# A minibinder for a Bathyarchaeota DUF7493 protein

The target was a DUF7493 domain-containing protein from unclassified Candidatus Bathyarchaeota.

Target sequence: MERFSTNTAKSLIGRNVNLHLKDGSVIVNVMLAEIKKDEFRRKSFIKCLPYEKENTLKIPLKNIAWAELLNLDLIPASG

Starting binder sequence: GIEYYIKVTPQPLPDGNTRLIFQVMRYDEDDPDPNSAEPVQQFLLTVKPSDSPGSIERRADRNLDMAREVLDGLLQ

Structure prediction before any mutation:
């Protein structure tokens, strides 16, 4: 129902999630790190860290349907 | 540099089942081509509407473990 907004994304910064995309696919186990806005293109994207890596994956916010907080029982906390 | 992530895509089938496609994706974060990500490994799981959530979770976890192992091998 609710759109995945900049405010929703901000509330999840630092959290590990599965990103459910509007096309039905899921990006598995990334940490949401930073939201960037391109004022010239009027586009927002979120930078994610797959498996706590240094390098970032960038996903346009418009592609995200919702974020699923990871259950620690499914993903060991110690990694 | 080169990075990897795991993507799961549901594919509805004509018989009412759903195929879950687990892919290890490879991308270059410095490459400006938005289509540069490509699958380097794939695992499939077909689920029925009647399957219990717990059964689906266990089978999906097995495929995720295999995908994670492939990803770890690519990183080292």
């Amino acid at each position: 129902m609710e759109r995945f907004s900049t405010n929703t994304a901000k509330s999840l910064i630092g959290r590990n999630v599965n990103l459910h995309l509007k096309d039905g696919s899921v990006i598995v186990n990334v940490m949401l790190a930073e939201i960037k806005k391109d004022e010239f293109r009027r586009k927002s994207f979120i930078k994610c860290l797959p498996y706590e890596k240094e390098n970032t994956l960038k996903i346009p916010l418009k592609n995200i349907a919702w974020a699923e907080l990871l259950n620690l029982d499914l993903i060991p906390a110690s990694g | 540099g080169i990075e990897y992530y795991i993507k799961v895509t549901p594919q509805p089938l004509p018989d009412g089942n759903t195929r879950l496609i687990f892919q290890v994706m490879r991308y270059d974060e410095d490459d400006p081509d938005p289509n540069s990500a490509e699958p380097v490994q794939q695992f499939l799981l077909t689920v029925k509407p009647s399957d219990s959530p717990g059964s689906i979770e266990r089978r999906a976890d097995r495929n995720l473990d295999m995908a994670r192992e492939v990803l770890d091998g690519l990183l080292q």

Every structure and binding outcome described here came from computation, and none was measured in an experiment.

## The first strand and helix, facing target Val28 and Tyr51

Step 1 introduced E57D+L64M into the binder's helix, and predicted binding was weaker. Binder Leu64 had rested against target Val28, while Glu57 had no regular partner. The variant could not be placed reliably on the target. Flexible methionine may have fitted Val28 less well than leucine, but the two swaps were not separated. The starting design remained the parent sequence, the best so far and the basis for further swaps.

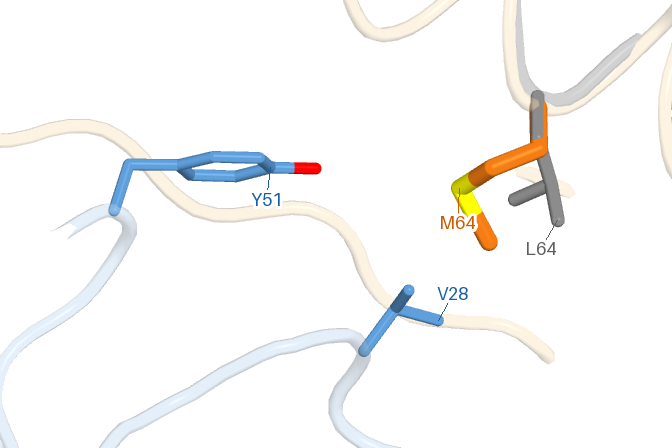
L64M on the earlier pose near target Val28 and Tyr51, with the old side chain gray, the new one orange and target residues blue. Only one of the repeated predictions is pictured each time, with dashes for its possible hydrogen bonds; some don't hold up in repeat predictions, and the text doesn't count them.

In step 2, I6F+V8M in the binder's first strand underperformed the parent sequence in silico. Binder Ile6 and Val8 had formed backbone hydrogen bonds with target Val28 and Val26, respectively. Both also lay against Val28, and Ile6 reached target Tyr51. No dependable binding arrangement emerged. Isoleucine and valine branch at the beta carbon and favor extended strands, so replacing them may have loosened this pairing.

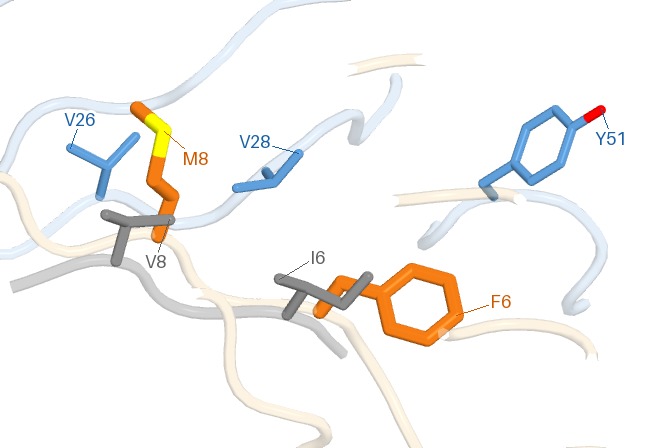
I6F+V8M beside target Val26, Val28 and Tyr51.

Step 3 combined E3R+I6L+V8I+N35D, with a negative predicted effect. Binder Glu3 had hydrogen-bonded to target Asn55, whereas Asn35, in a binder loop, had no lasting contact. The swaps at positions 6 and 8 kept the strand hydrophobic, yet its placement became uncertain. Exact shape may matter there, although the charge reversal at position 3 could also have been responsible.

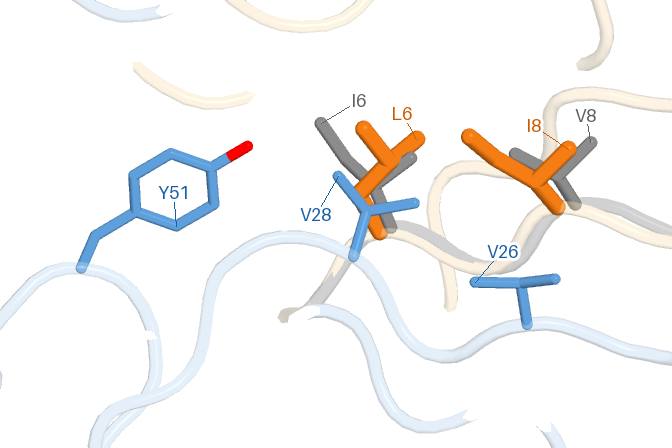
I6L+V8I overlaid on the earlier pose, with target Val26, Val28 and Tyr51.

Predicted binding was weaker with the helix swaps of step 4, E57S+R68L. Binder Arg68 had lain against target Tyr51, and the variant had no trustworthy pose. Because Glu57 had made no sustained contact, position 68 seemed the likelier cause. Leucine can contact an aromatic ring, but it lacks arginine's reach and polar tip.

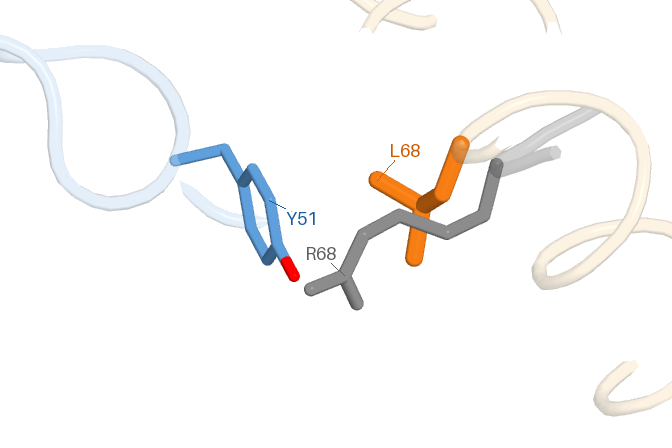
R68L next to target Tyr51.

Step 5 brought I6Y+V8I+D61W+R68W, which underperformed in silico. Bulky rings replaced binder Ile6 and Arg68, both neighbors of target Tyr51, as well as the previously unengaged helix residue Asp61. Crowding between strand, helix and target was plausible, but the modelled complex was too uncertain to show it.

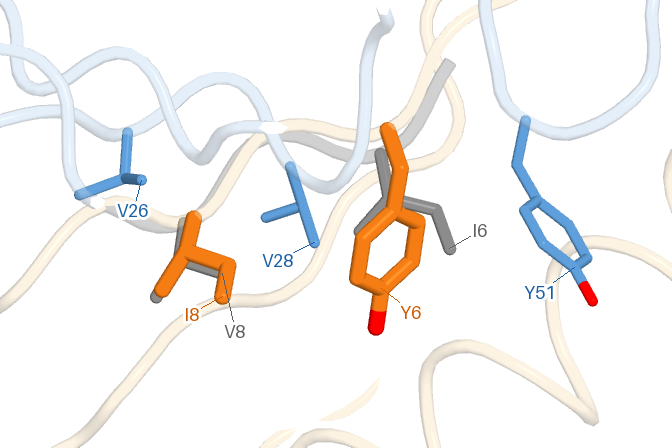
I6Y+V8I with target Val26, Val28 and Tyr51.

With E57V+D61G in step 6, predicted binding was essentially unchanged, and the parent sequence was kept. Neither of these acidic residues on the binder's helix had touched the target consistently, which may explain why losing their charges mattered little. The variant's position on the target was nevertheless unresolved.

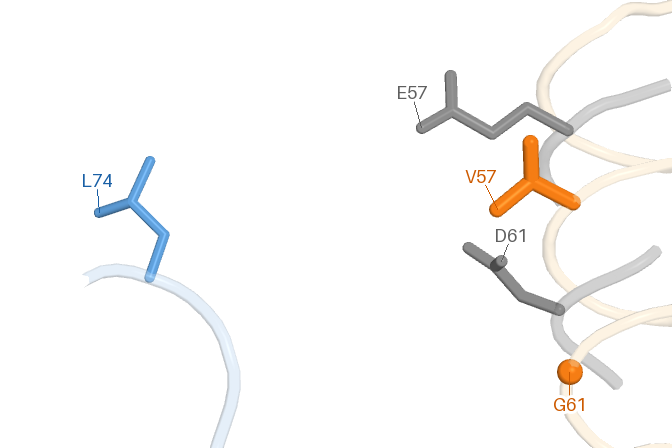
E57V+D61G, shown with target Leu74.

## The surface around target Pro50, Tyr51 and Leu57

For step 7, Y4E+Y5L+D61L+L64F, the predicted effect was negative. In the binder's first strand, Tyr4 had only grazed target Pro50, but Tyr5 had covered a hydrophobic patch of target Ile27, Pro50 and Leu57. Leucine may have been too small to replace that ring. With no reliable pose, and with the helix contact to target Val28 also altered, the cause stayed open.

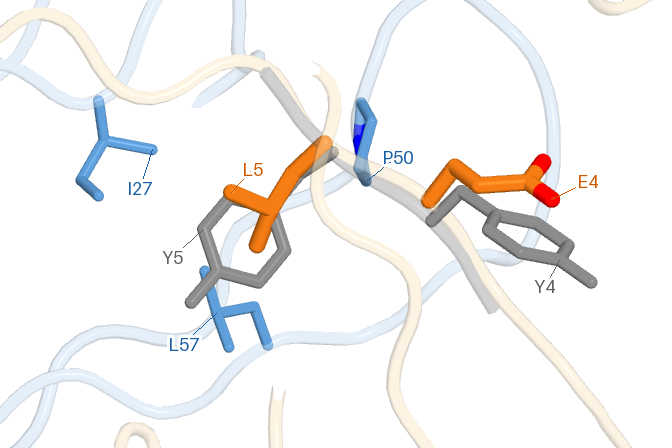
Y4E+Y5L near target Ile27, Pro50 and Leu57.

Step 8 tested Y5W+I6L, which performed about as well as the parent sequence in silico and was not adopted. The binder took a different pose, in which neither new residue held a regular target contact. Both the cover over the hydrophobic patch and the backbone bond to target Val28 were gone. A similar outcome thus concealed a different interface, and the contacts did not explain the tie.

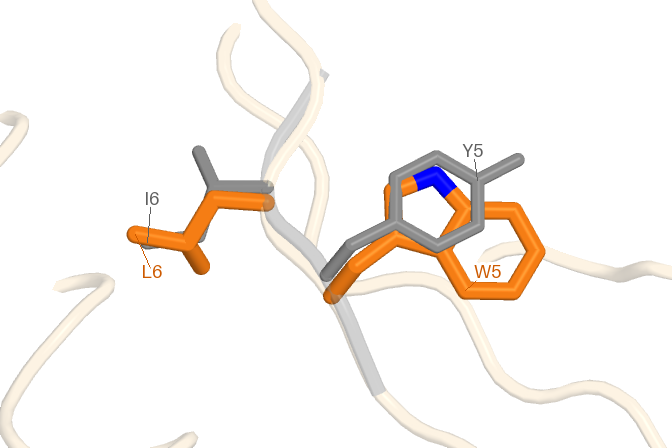
Y5W+I6L, with the old binder laid onto the new pose and no target residue near enough to draw.

In step 9, P10T+L64F+R68K+L71I had a roughly neutral predicted effect, leaving the parent sequence in place. Binder Pro10, in the first strand, had met target Gly24, while the three helix residues had met target Val28 or Tyr51. The binder settled differently, and none of the replacements engaged steadily. Again, the lost contacts could not account for the level outcome.

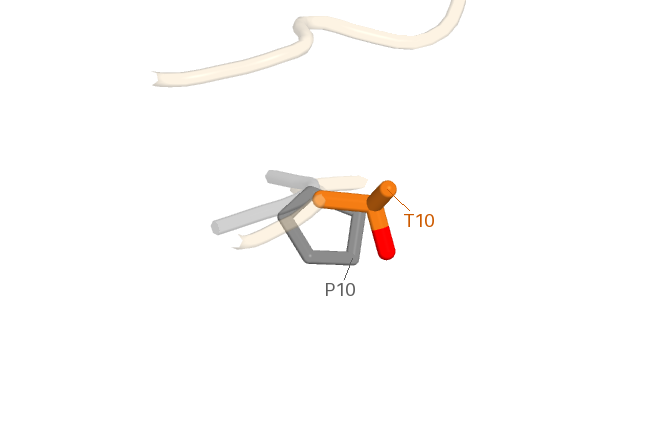
P10T, with the old binder superposed on the new pose and no target residue in range.

Step 10 made the swaps D30E+R68E, and the variant outperformed the parent sequence in silico. Binder Glu68 still lay against target Tyr51, as arginine had, and added a hydrogen bond to it. A carboxylate is a good acceptor for a tyrosine hydroxyl, making this the likeliest source of the gain, though it was not tested alone. In the binder's loop, position 30 stayed out of steady contact and Glu29 stopped resting against target Asn55. Both swaps were carried forward.

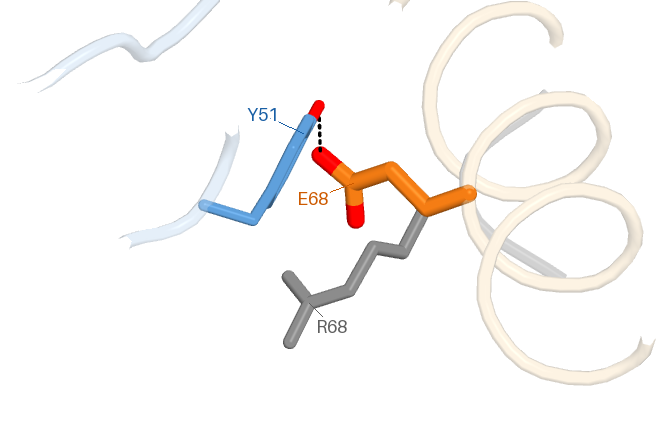
R68E beside target Tyr51.

With E3G+Y5F in step 11, predicted binding was far stronger. Binder Phe5 covered target Ile27, Pro50 and Leu57 just as tyrosine had, but without a polar hydroxyl, which may have suited this nonpolar patch better. Binder Gly3 only brushed target Asn55, where glutamate had pressed against it.

Removing that side chain may have made room for neighbors: binder Tyr27 gained a hydrogen bond to the Asn55 backbone, and binder Glu29 settled against Asn55 again. Binder Lys7 meanwhile lost touch with target Ile27. The credit could not be divided between the swaps, and both joined the parent sequence.

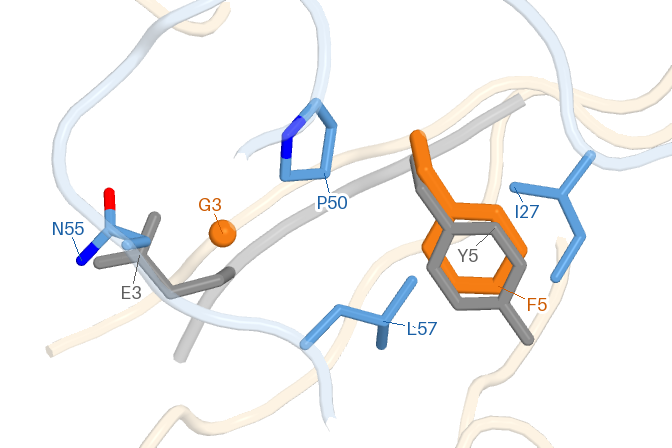
E3G+Y5F among target Ile27, Pro50, Asn55 and Leu57.

## Along the first strand, from target Asp23 to Pro50

Step 12 added Y4F+K7R+Q23R+L75Y, and the predicted effect was positive. Binder Lys7 had simply leaned on target Ser25, whereas Arg7 hydrogen-bonded to it and formed a salt bridge with target Asp23. Arginine's broad, charged end can serve neighboring partners at once, which plausibly helped.

Binder Phe4 still skimmed target Pro50, Arg23 in the second strand had no stable partner, and Tyr75 inherited leucine's contact with target Lys53. The binder's loop also gained contacts, Pro32 with target Leu57 and Pro34 with target Ile27 and Ile59. All four swaps entered the parent sequence, their separate contributions unknown.

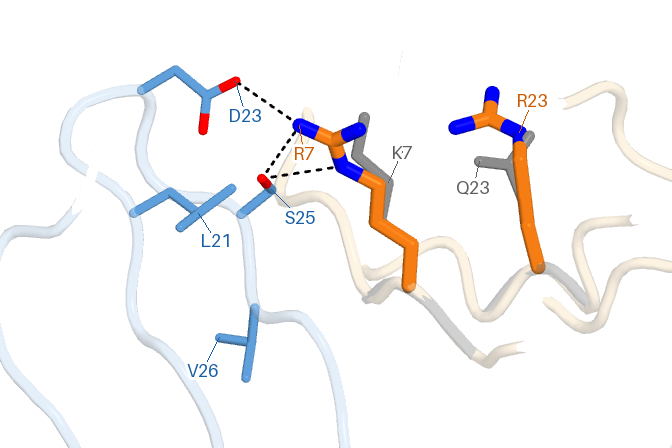
K7R+Q23R with target Leu21, Asp23, Ser25 and Val26.

In step 13, G3A+F5I+V8A+D33F underperformed by a wide margin in silico. Binder Phe5 had sat against target Pro50 and Leu57, and Val8 had paired with the backbone of target Val26. Binder Gly3 and Asp33 had only glanced off target Asn55 and Lys58, respectively. No convincing pose was found. Losing the ring at position 5 and a strand-favoring residue at position 8 may have undermined the center of the interface.

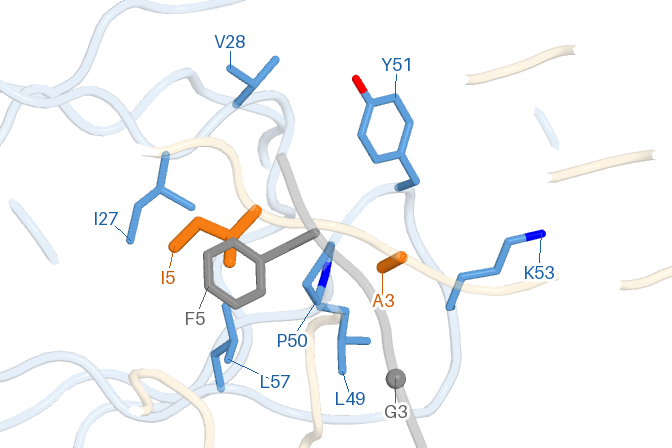
G3A+F5I on the earlier pose, amid target residues including Ile27, Pro50, Tyr51 and Leu57.

Step 14 paired F5I+T9S, and predicted binding was much weaker. The binder adopted another pose, with neither new residue in sustained contact. Binder Thr9 had made only marginal contact with target Ser25, so suspicion fell mainly on losing Phe5. Isoleucine is hydrophobic too, but probably could not span target Pro50 and Leu57 as a flat ring did.

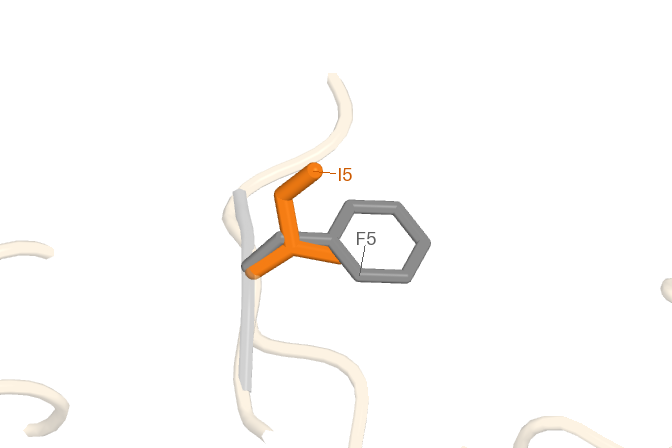
F5I, with the old binder aligned to the new pose and no target residue close enough to show.

The swaps of step 15, F4Y+F5Q+I6H+D33T, had a strongly negative predicted effect. Binder positions 4 and 33 had been peripheral, but Phe5 and Ile6 together had covered target Val28, Pro50, Tyr51 and Leu57. Polar glutamine and histidine would be costly to bury against this largely nonpolar surface. That remained an inference, since the variant could not be positioned with confidence.

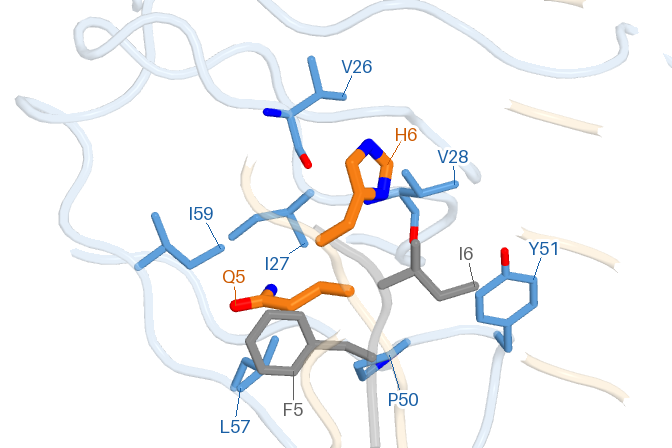
F5Q+I6H on the earlier pose, near target residues including Val28, Pro50, Tyr51 and Leu57.

## The flanks of the strand pairing

Step 16 introduced P34Y+E68L, and predicted binding was far weaker. Binder Pro34 had nestled against target Ile27 and Ile59, and Glu68 had hydrogen-bonded to target Tyr51. The pose shifted, and neither replacement kept a regular contact. Binder Tyr27 also lost its bond to the backbone of target Thr56, and binder Pro32 left target Leu57. Leucine's side chain cannot accept a hydrogen bond, and tyrosine lacks proline's rigidity, so either swap could have contributed.

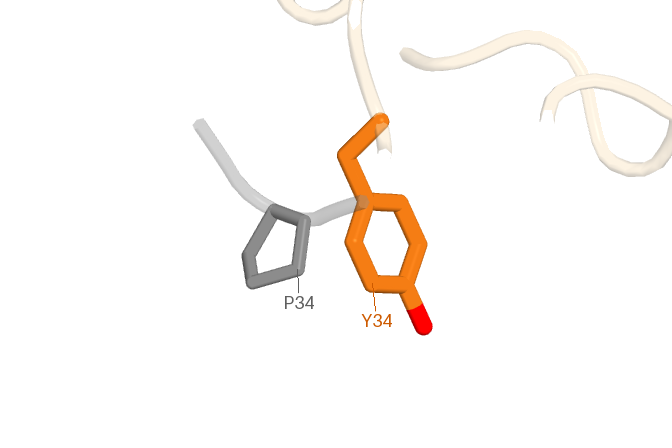
P34Y, with the old binder placed on the new pose and no target residue within drawing distance.

In step 17, R7V+T9Y heavily underperformed the parent sequence in silico. Valine could reproduce neither binder Arg7's salt bridge to target Asp23 nor its hydrogen bond to target Ser25. In the resulting, different pose, neither new side chain found a lasting partner. The loss of those polar links was a likely cause, though added bulk at position 9 may have mattered too.

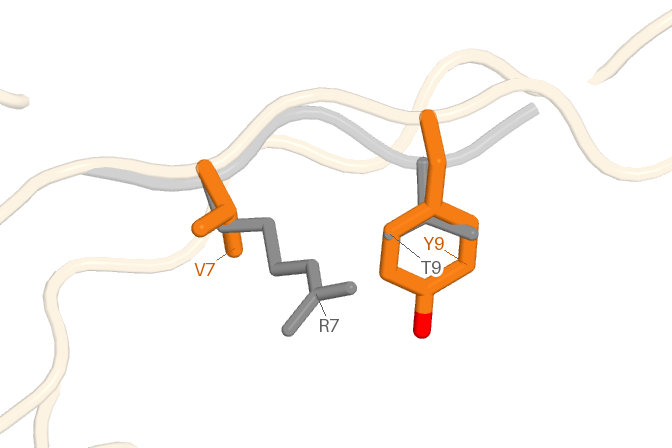
R7V+T9Y, with the old binder overlaid on the new pose and no target residue nearby to draw.

For Y27K+Y75Q in step 18, the predicted effect was large and negative. From the binder's second strand, Tyr27 had lain along target Asn55, Thr56 and Leu57, hydrogen-bonding to the backbone of Asn55 and Thr56. Binder Tyr75 had met target Lys53. The binder moved to another pose, with both positions disengaged. Lysine probably could not replace Tyr27's combination of ring and hydroxyl, although the helix swap may have shared in the loss.

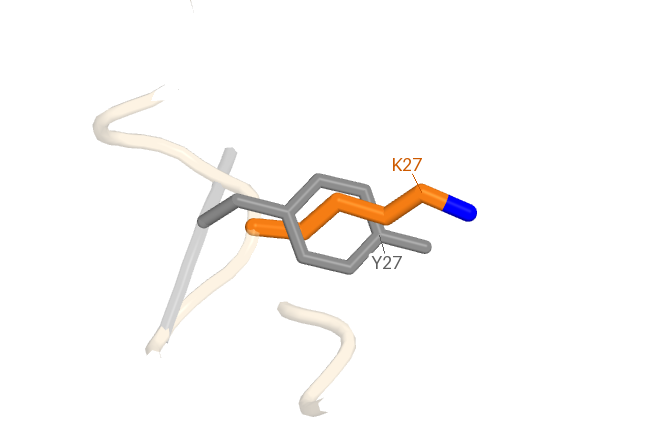
Y27K, with the old binder fitted onto the new pose and no target residue close enough to appear.

## What this target wants from a binder

The best design was the parent sequence established in step 12, carrying E3G+Y4F+Y5F+K7R+Q23R+D30E+R68E+L75Y. It far outperformed the starting design in silico, and its interface was predicted with confidence.

Final binder sequence: GIGFFIRVTPQPLPDGNTRLIFRVMRYDEEDPDPNSAEPVQQFLLTVKPSDSPGSIERRADRNLDMAEEVLDGLYQ

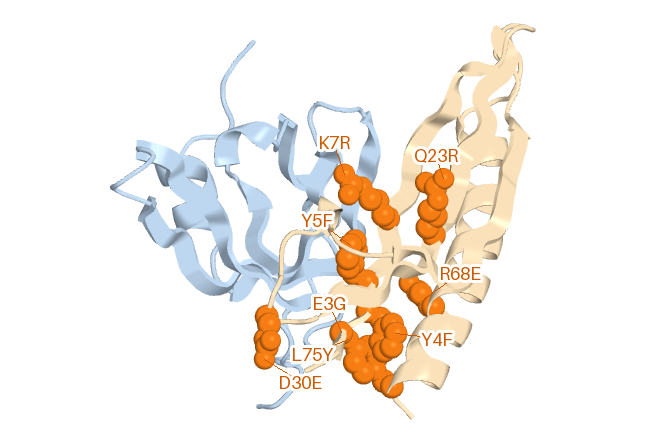
The final complex, with the target pale blue, the binder pale orange and side chains that differ from the start as orange spheres.

The predictions favor a binder strand that pairs with target Val26 and Val28, using isoleucine at binder position 6 and valine at 8. Along that strand they favor phenylalanine at 5, over target Pro50 and Leu57, and arginine at 7, reaching target Asp23 and Ser25. Glycine at 3 may leave useful room around target Asn55.

On one flank, the favored binder sets Tyr27 against the target backbone at Asn55 and Thr56, supported by Glu29, while its loop prolines 32 and 34 cover target Leu57, Lys58, Ile27 and Ile59. On the other, its helix offers glutamate at 68 as a hydrogen-bond partner for target Tyr51. Binder Leu64, Leu71 and Tyr75 lie against target Val28, Tyr51 and Lys53, respectively.

The predictions argue against aliphatic or polar replacements for binder Phe5, rings at position 6, replacing Val8, leucine at 68, and giving up Arg7, Tyr27 or Pro34. Because every swap was tested alongside others, each of these preferences is an inference from combinations.